# Fitting a minibinder to a patch of loops, rings and charge

How do we cover a surface where an acidic side chain, exposed backbone and aromatic rings lie close together, mostly on loops? Nonpolar groups gain from burial, while polar groups need new partners for the water they lose. That is the problem posed by our target, a carbohydrate-binding module family 13 protein from Macrolepiota fuliginosa MF-IS2. Every structure and effect here is predicted, and none rests on a binding measurement.

The target: MKLYISLLAFTTSALSQTVLNPNGNNDKCIDVKDGVFANGTAAQIYDCNHTAAQQWVVRLGSTTIQLANTNFCLDSITATPANGTPMRIWQCISGIATQQWSFTAATTGGRVTLGNQGICLDLRDAGDVTNGNVVQAYKCLGNTYQIWTNGA

Our 90-residue starting binder: MKEHILIFMLKNASEKEVKKIIKELKKIKKKITYVVGFAGNMAYISVRVKIKEKEVEELAEKFAEVASKYSKKFMVQVRDKGGLTLVKEN

Folding the sequences together gives this model.
């Protein structure tokens, strides 16, 4: 058995994986809380730590946001989440409205919106990057707390 | 001593095999807590343990050896130790 520091792929897929940083802050990542890969686990902000809990497969335009090398997807709980609804992971379900995002990624950051609903992925408490802070659904407001950078 | 989280990603481990893994982990370190998840052909275990920082790598190696009895392809990562990863890929 070999010990090394790396990200591992358990799939035959060559799809690119990325972290998602809040507003270009390369020290912080969207993170699956406590590395618990199960239905209902919260998505949060945490120090980037090079683990599978922080690696996502996401594309420009219409996309799922899938935890790399797993069958879990970022999930909004309901199709029309109220402001403040915390994001979670849930097993990926093809076509389900709670897992259909749109990403406008740019090197300076892009919005992540739920379908076409004017609902954005938002970092609670005015973008506070303290470990454990909630990634939530919120009405799109054009502020920096709703900007996510693809830090590949 | 502080709290560490180890993340197991196990290909083709059944619920029964995961229960056996956890039982063996508890023989190595009595005081652990854990959460199990399944999706597709994968099993996942998040293990929380309080131990000395200098002992974490050795513990992770022992835990990975347990996983190796029940899965031919797996990964064990220590969350807050520079991405420390133990892998078996056969």
């Amino acid at each position: 058995m070999k010990l090394y520091i790396s990200l591992l792929a358990f799939t035959t897929s060559a799809l690119s994986q990325t972290v998602l940083n809040p507003n270009g802050n390369n020290d912080k990542c969207i993170d699956v809380k406590d590395g618990v890969f199960a239905n209902g686990t919260a998505a949060q902000i945490y120090d980037c730590n090079h683990t599978a809990a922080q690696q996502w497969v996401v594309r420009l335009g219409s996309t799922t946001i899938q935890l790399a090398n797993t069958n879990f997807c970022l999930d909004s709980i309901t199709a029309t989440p109220a402001n403040g609804t915390p994001m979670r992971i849930w097993q990926c379900i093809s076509g389900i409205a709670t897992q259909q995002w749109s990403f406008t990624a740019a090197t300076t950051g892009g919005r992540v919106t739920l379908g076409n609903q004017g609902i954005c992925l938002d970092l609670r408490d005015a973008g506070d990057v303290t470990n454990g802070n909630v990634v939530q659904a919120y009405k799109c407001l054009g502020n920096t707390y709703q900007i996510w950078t693809n830090g590949a | 001593m502080k709290e560490h989280i180890l993340i197991f990603m196990l290909k083709n481990a059944s619920e029964k095999e995961v229960k056996k893994i956890i039982k063996e982990l508890k023989k190595i370190k009595k005081k652990i807590t854990y959460v199990v998840g399944f999706a597709g052909n994968m099993a996942y275990i998040s293990v929380r343990v309080k131990i000395k920082e200098k002992e974490v790598e050795e513990l992770a190696e022992k835990f990975a050896e347990v996983a190796s009895k029940y899965s031919k392809k797996f990964m064990v990562q220590v969350r807050d130790k520079g991405g420390l990863t133990l892998v078996k890929e056969n």

We compare each mutant with the template, the best design so far. Mutated residues always belong to the binder, and the partners they touch belong to the target.

## Ser46Asn/Arg79Phe

Ser46, on strand 3, hydrogen-bonds to the backbone of target Asp34 and rests against Val36. Arg79, in a loop, forms a salt bridge with Asp34 and lies against Tyr46, hydrogen-bonding to it. Replacing them is predicted to be very harmful. No reliable binding arrangement emerges, plausibly because this polar network is disrupted.

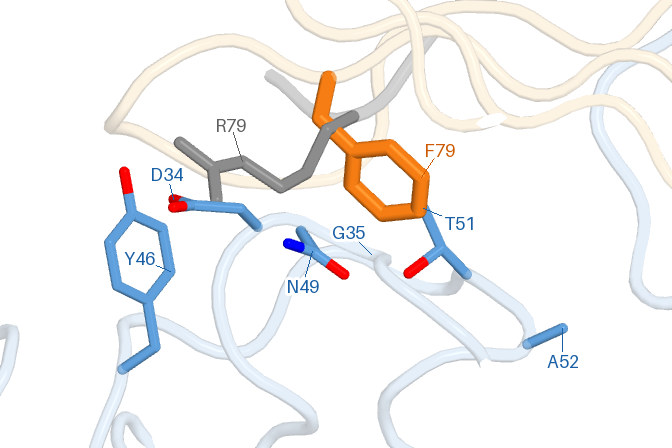
Arg79Phe overlaid on the template pose, with the old side chain gray, the new one orange, and target residues, including Asp34 and Tyr46, blue. These views use one predicted model apiece and draw its polar contacts as dashes; only those that persist from model to model count as bonds in the text.

## Phe38Tyr/Leu86Phe

Phe38, on strand 2, grazes target Phe72, while Leu86, on strand 5, sits against Met1 and Leu3. This pair is predicted to be helpful, and the mutant becomes our template. Tyr38 brushes target Phe37 and Phe72, and Phe86 only skims Leu3. The benefit may be indirect: binder Gln77 gains a hydrogen bond to the target's His50 backbone, and binder Asp80 settles against Tyr46.

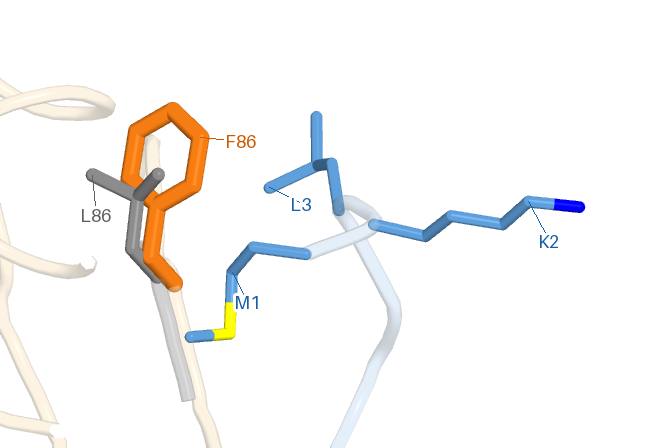
Leu86Phe beside target Met1, Lys2 and Leu3.

## Ile5Lys/Gly37Phe

Ile5, on strand 1, leans on target Asp34, and Gly37, on strand 2, just reaches target Phe37 and Ala38. The mutations are predicted to be severely harmful. The complex has no trustworthy structure, so we can only suspect a crowded ring or a poorly accommodated charge.

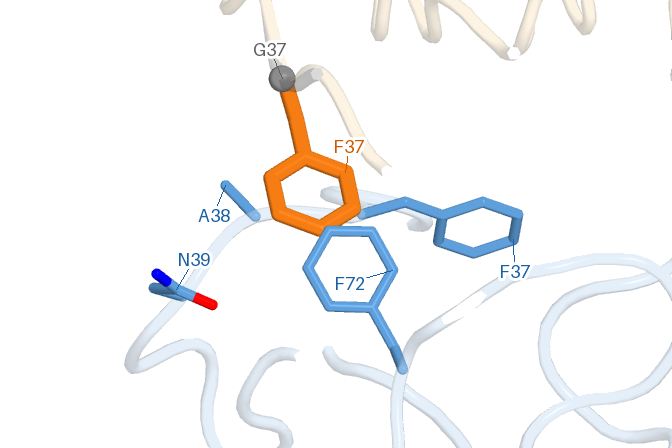
Gly37Phe overlaid on the template pose, near target Phe37, Ala38 and Phe72.

## Lys73Asn/Phe86Tyr

Lys73, on strand 4, lightly touches target Phe10, as Phe86 does Leu3. The change is predicted to be harmless, with no real gain, so the template stays. Asn73 still grazes Phe10 and Tyr86 meets Lys2, suggesting some latitude at these positions.

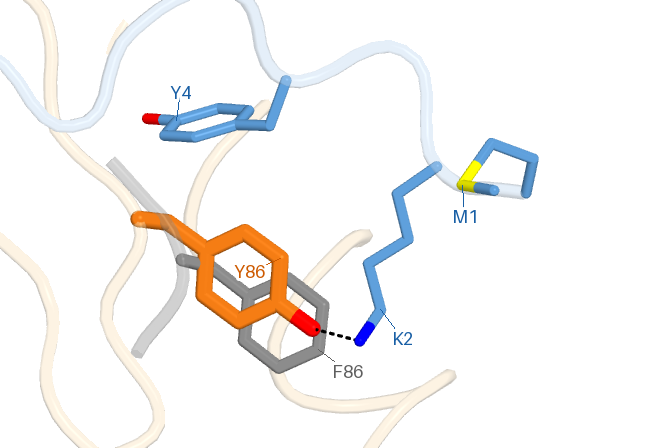
Phe86Tyr with target Met1, Lys2 and Tyr4.

## Arg79His/Glu89Val

Arg79 links target Asp34 and Tyr46, and Glu89, on strand 5, lies against Leu8 and Ala9. Here the prediction is strongly harmful, with no convincing placement of the binder. Histidine is shorter than arginine and mostly uncharged, so it may fail to hold Asp34.

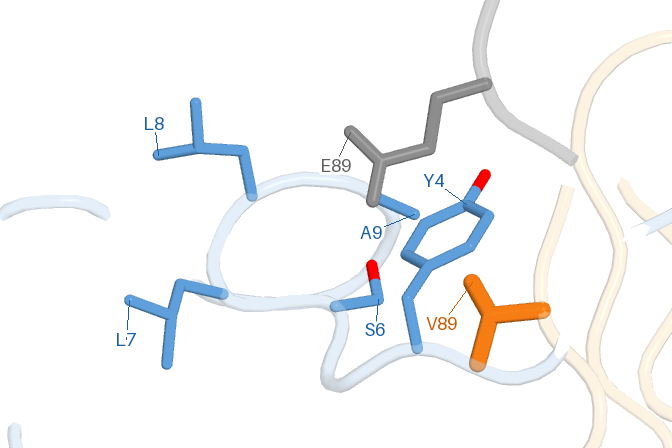
Glu89Val overlaid on the template pose, near target Leu8 and Ala9.

## Val35Tyr/Glu89Val

Now the same mutation of Glu89, beside target Leu8 and Ala9, accompanies one at Val35, which contacts Val36 from strand 2. Together they are predicted to be harmless, though they are not carried forward. Tyr35 keeps the Val36 contact, and Val89 skims Ala9 and Phe10. This points to Arg79His as the likelier problem in the previous mutant.

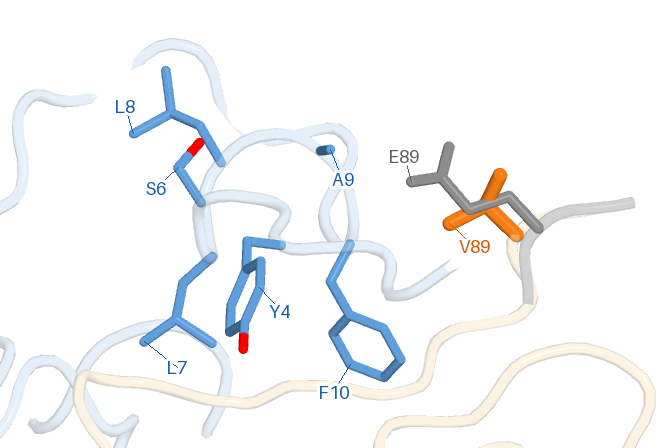
Glu89Val beside target Leu8, Ala9 and Phe10.

## Val35Ala/Arg79His

Val35 rests on target Val36, and Arg79 engages Asp34 and Tyr46. Shortening both is predicted to be very harmful. Again histidine comes with an uncertain binding arrangement, consistent with a need for arginine, although the alanine could contribute.

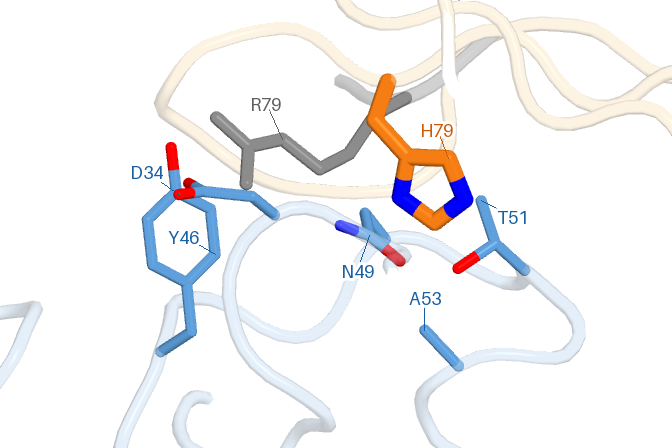
Arg79His overlaid on the template pose, near target Asp34 and Tyr46.

## Ile7Lys/Met75Ile

Ile7, on strand 1, covers target Gly35 and Phe37, while Met75, on strand 4, meets Phe10. A severely harmful effect is predicted. We have no dependable structure to inspect, but burying lysine's charge against a nonpolar patch is a plausible cost.

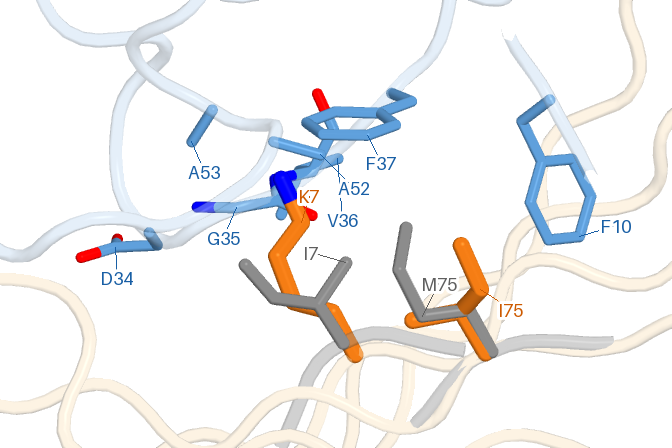
Ile7Lys/Met75Ile overlaid on the template pose, near target Phe10, Gly35 and Phe37.

## Gly82Pro/Val87Thr

Gly82, in a loop, brushes target Asn49 and His50. Val87, on strand 5, grazes Tyr4, Ser6, Ala9 and Phe10. The pair is predicted to be highly harmful. Pro82 presses on Asn49 and Thr87 on target Ile5, while binder Met9 leaves Ala52 and hydrogen bonds to target His50 and Tyr46 disappear. Proline's restricted backbone may distort the loop.

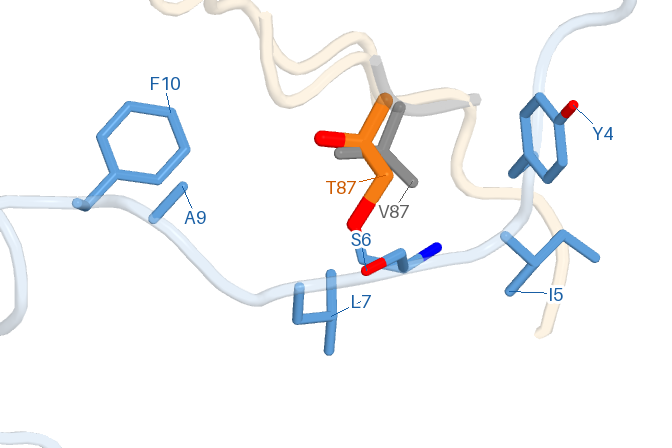
Val87Thr among target Tyr4, Ile5 and Ser6.

## Glu61Gln/Leu84Ile

Glu61, on helix 2, scarcely reaches target Met1, and Leu84, on strand 5, has no lasting partner. These mutations are predicted to be harmless, and we keep the template. Neither new residue holds a steady contact, which may explain why little changes overall.

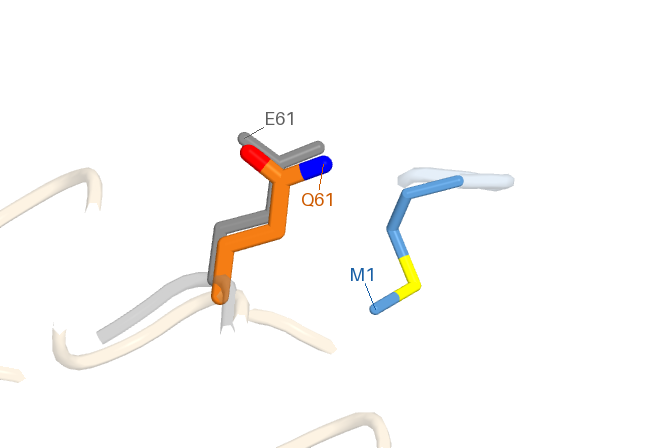
Glu61Gln shown with target Met1.

## Glu61Leu/Phe86Leu

Glu61 and Phe86 make glancing contacts with target Met1 and Leu3, respectively. The predicted effect is neutral, leaving the template in place. Both leucines skim Leu3, and Leu86 also brushes Tyr4. Since restoring Leu86 is tolerated, Tyr38 may underlie the earlier gain, but no mutant isolates it.

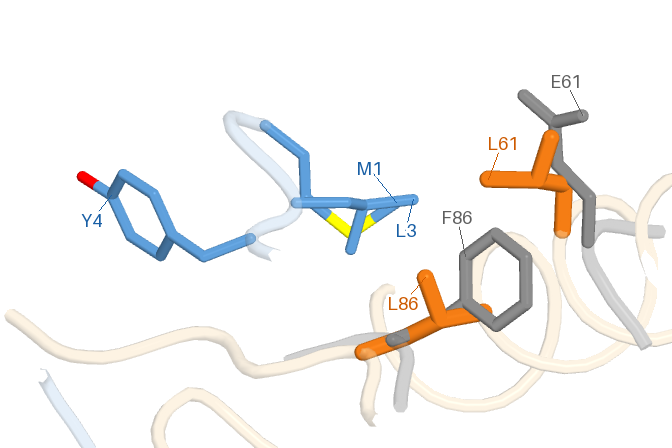
Glu61Leu/Phe86Leu with target Met1, Leu3 and Tyr4.

## Arg79Asn/Glu89Tyr

Arg79 holds target Asp34 and Tyr46, while Glu89 adjoins Leu8 and Ala9. This combination is predicted to be very harmful. Asn79 hydrogen-bonds to Thr51 instead, and Tyr89 lies on target Ile5. A short, neutral amide apparently cannot replace arginine's reach and charge.

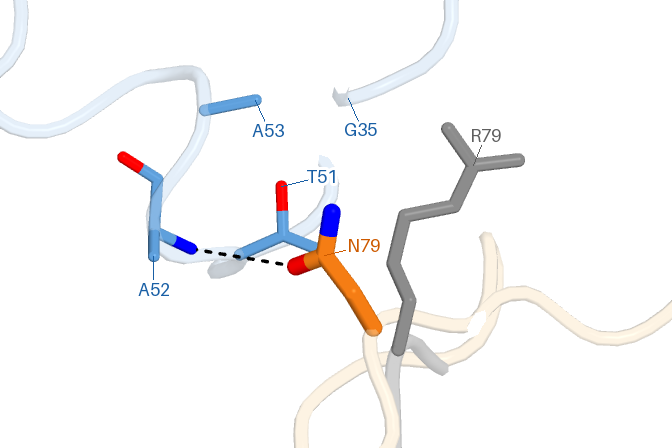
Arg79Asn near target Thr51 and Ala52, with the template overlaid on the mutant's pose.

## Ala39Val/Ser46Gly

Ala39, on strand 2, nestles against target Phe72, and Ser46 bonds to the Asp34 backbone beside Val36. Changing both is predicted to be strongly harmful, and the binder cannot be placed with confidence. Valine may be too bulky, or the missing serine hydroxyl may matter; we cannot separate the two.

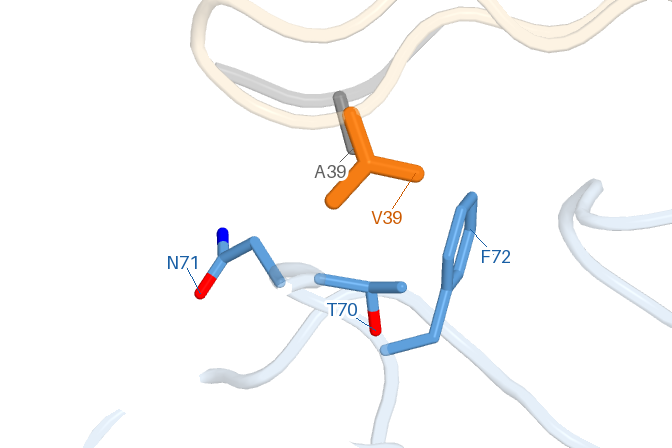
Ala39Val overlaid on the template pose, near target Thr70, Asn71 and Phe72.

## Ser46Thr/Arg79Ile

Ser46 and Arg79 converge on target Asp34, also touching Val36 and Tyr46, respectively. The prediction is severely harmful. Thr46 bonds to the Gly35 backbone instead, and Ile79 merely rests on Thr51. Neither now engages Asp34, a likely reason for the loss.

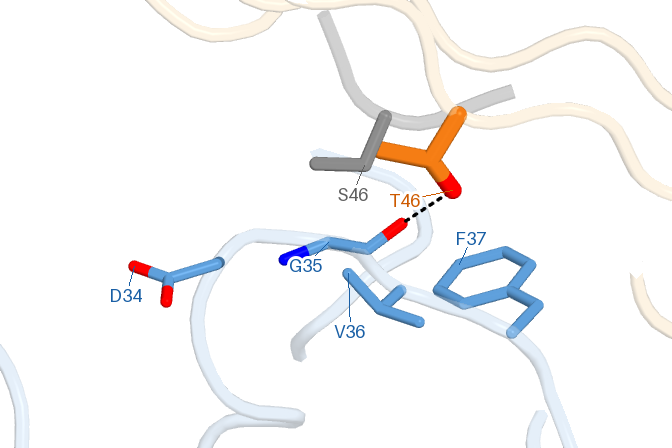
Ser46Thr beside target Asp34, Gly35 and Val36.

## Asp80Glu/Val87Lys

Asp80, in a loop, hydrogen-bonds to target Tyr46 and Asn49 and leans on that tyrosine. Val87 skims the target's N-terminal segment. The mutations are predicted to be helpful, and both enter the template. Glu80 has no steady partner and Lys87 touches the segment only lightly, but binder Arg79 gains packing against Asn49 and Thr51. Better seating of that arginine may outweigh the lost hydrogen bonds, including the one from binder Gln77 to His50.

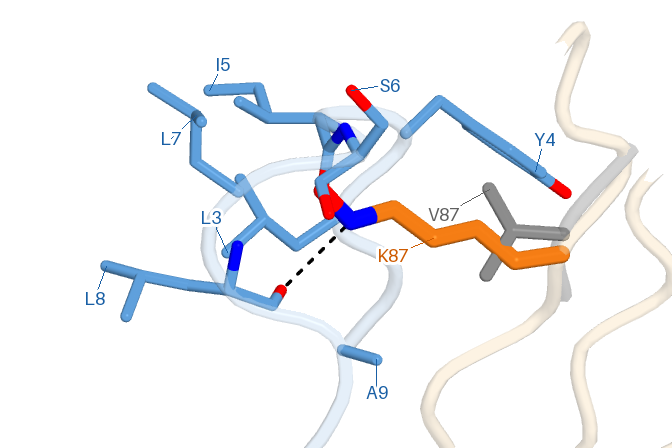
Val87Lys along target residues Leu3 to Ala9.

## Ile5Gly/Gly83Ala

In this template, Ile5 lies against target Asp34, and Gly83, on strand 5, shares a backbone-to-backbone hydrogen bond with Asn49. Replacing them is predicted to be highly harmful. Neither new residue keeps a steady contact, and binder Arg79 leaves Tyr46 and switches its salt bridge from Asp34 to Asp31. Either original residue may help position it.

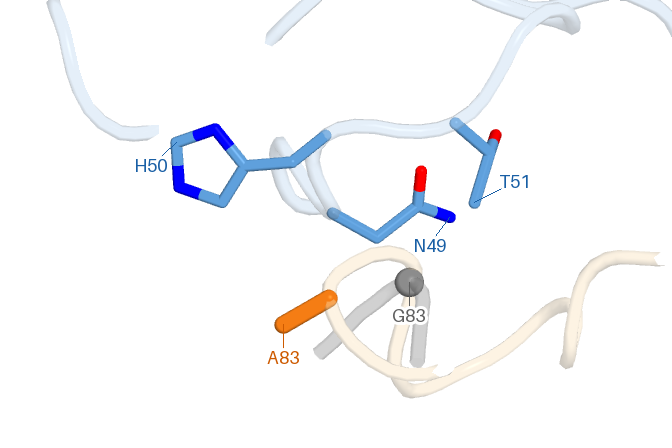
Gly83Ala with target Asn49, His50 and Thr51.

## Ile5Thr/Gly83Leu

The same partners of target Asp34 and Asn49 now become threonine and leucine. This too is predicted to be very harmful. Thr5 only grazes Asp34, Leu83 trades the backbone bond for contact with His50, and binder Arg48 and Arg79 lose their salt bridges to Asp34. The new packing seems a poor substitute for that network.

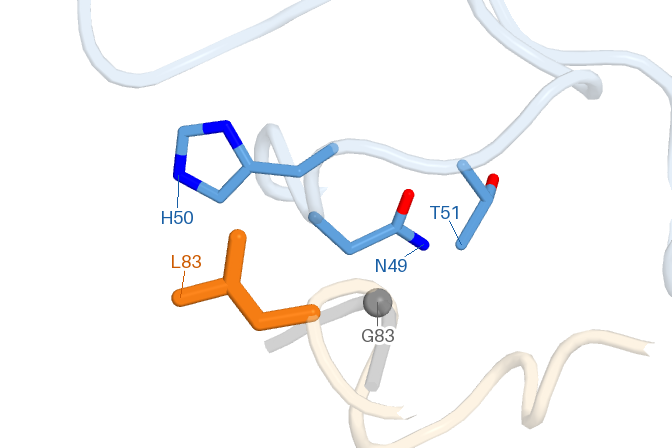
Gly83Leu with target Asn49, His50 and Thr51.

## Arg79Leu/Lys87Glu

Arg79 contacts target Asp34, Tyr46, Asn49 and Thr51, while Lys87 brushes the N-terminal segment. A strongly harmful effect is predicted. Leu79 retains only Thr51, and binder Gly83 loses its bond to Asn49. Glu87 pairs its backbone with target Ile5 and Ser6, apparently too little to offset losing arginine.

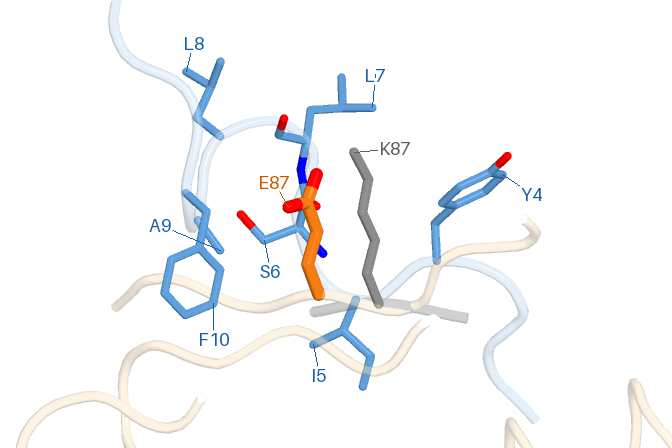
Lys87Glu beside target Ile5, Ser6 and Leu7.

## Phe38Tyr/Asp80Glu/Leu86Phe/Val87Lys

These mutations give our best design, predicted to be far better than the start, with a confidently modelled interface.

Its sequence: MKEHILIFMLKNASEKEVKKIIKELKKIKKKITYVVGYAGNMAYISVRVKIKEKEVEELAEKFAEVASKYSKKFMVQVREKGGLTFKKEN

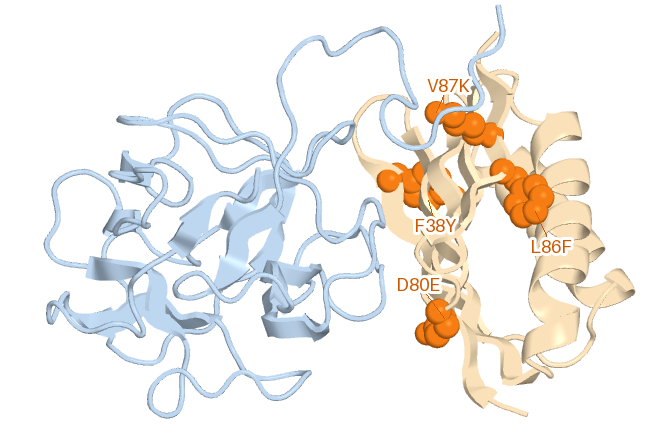
The final complex, with the target pale blue, the binder pale orange and the mutated side chains as orange spheres.

So what does this target want? Because the mutations come in pairs, individual roles remain inferences. Most consistently, the predictions favor a long, positive arginine at binder position 79, joining target Asp34 and Tyr46. Around Asp34 they also favor the binder's nonpolar Ile5 and small, hydroxyl-bearing Ser46, with Gly83 nearby bonding to the target's Asn49 backbone. Binder Arg48 also pairs with Asp34, though it is never mutated.

Against target Phe37 and Phe72, the predictions favor nonpolar Ile7 and small Ala39, accompanied by the binder's untested Met9 and Tyr44. Binder positions 35, 61, 73, 84, 86 and 89 each tolerate some change.

The predictions argue against replacing Arg79 or Ser46, shrinking Ile5, putting lysine at binder positions 5 or 7, or adding bulk or rigidity at its glycines 37, 82 and 83. They favor preserving the network around target Asp34 over adding contacts along the target's N-terminal segment.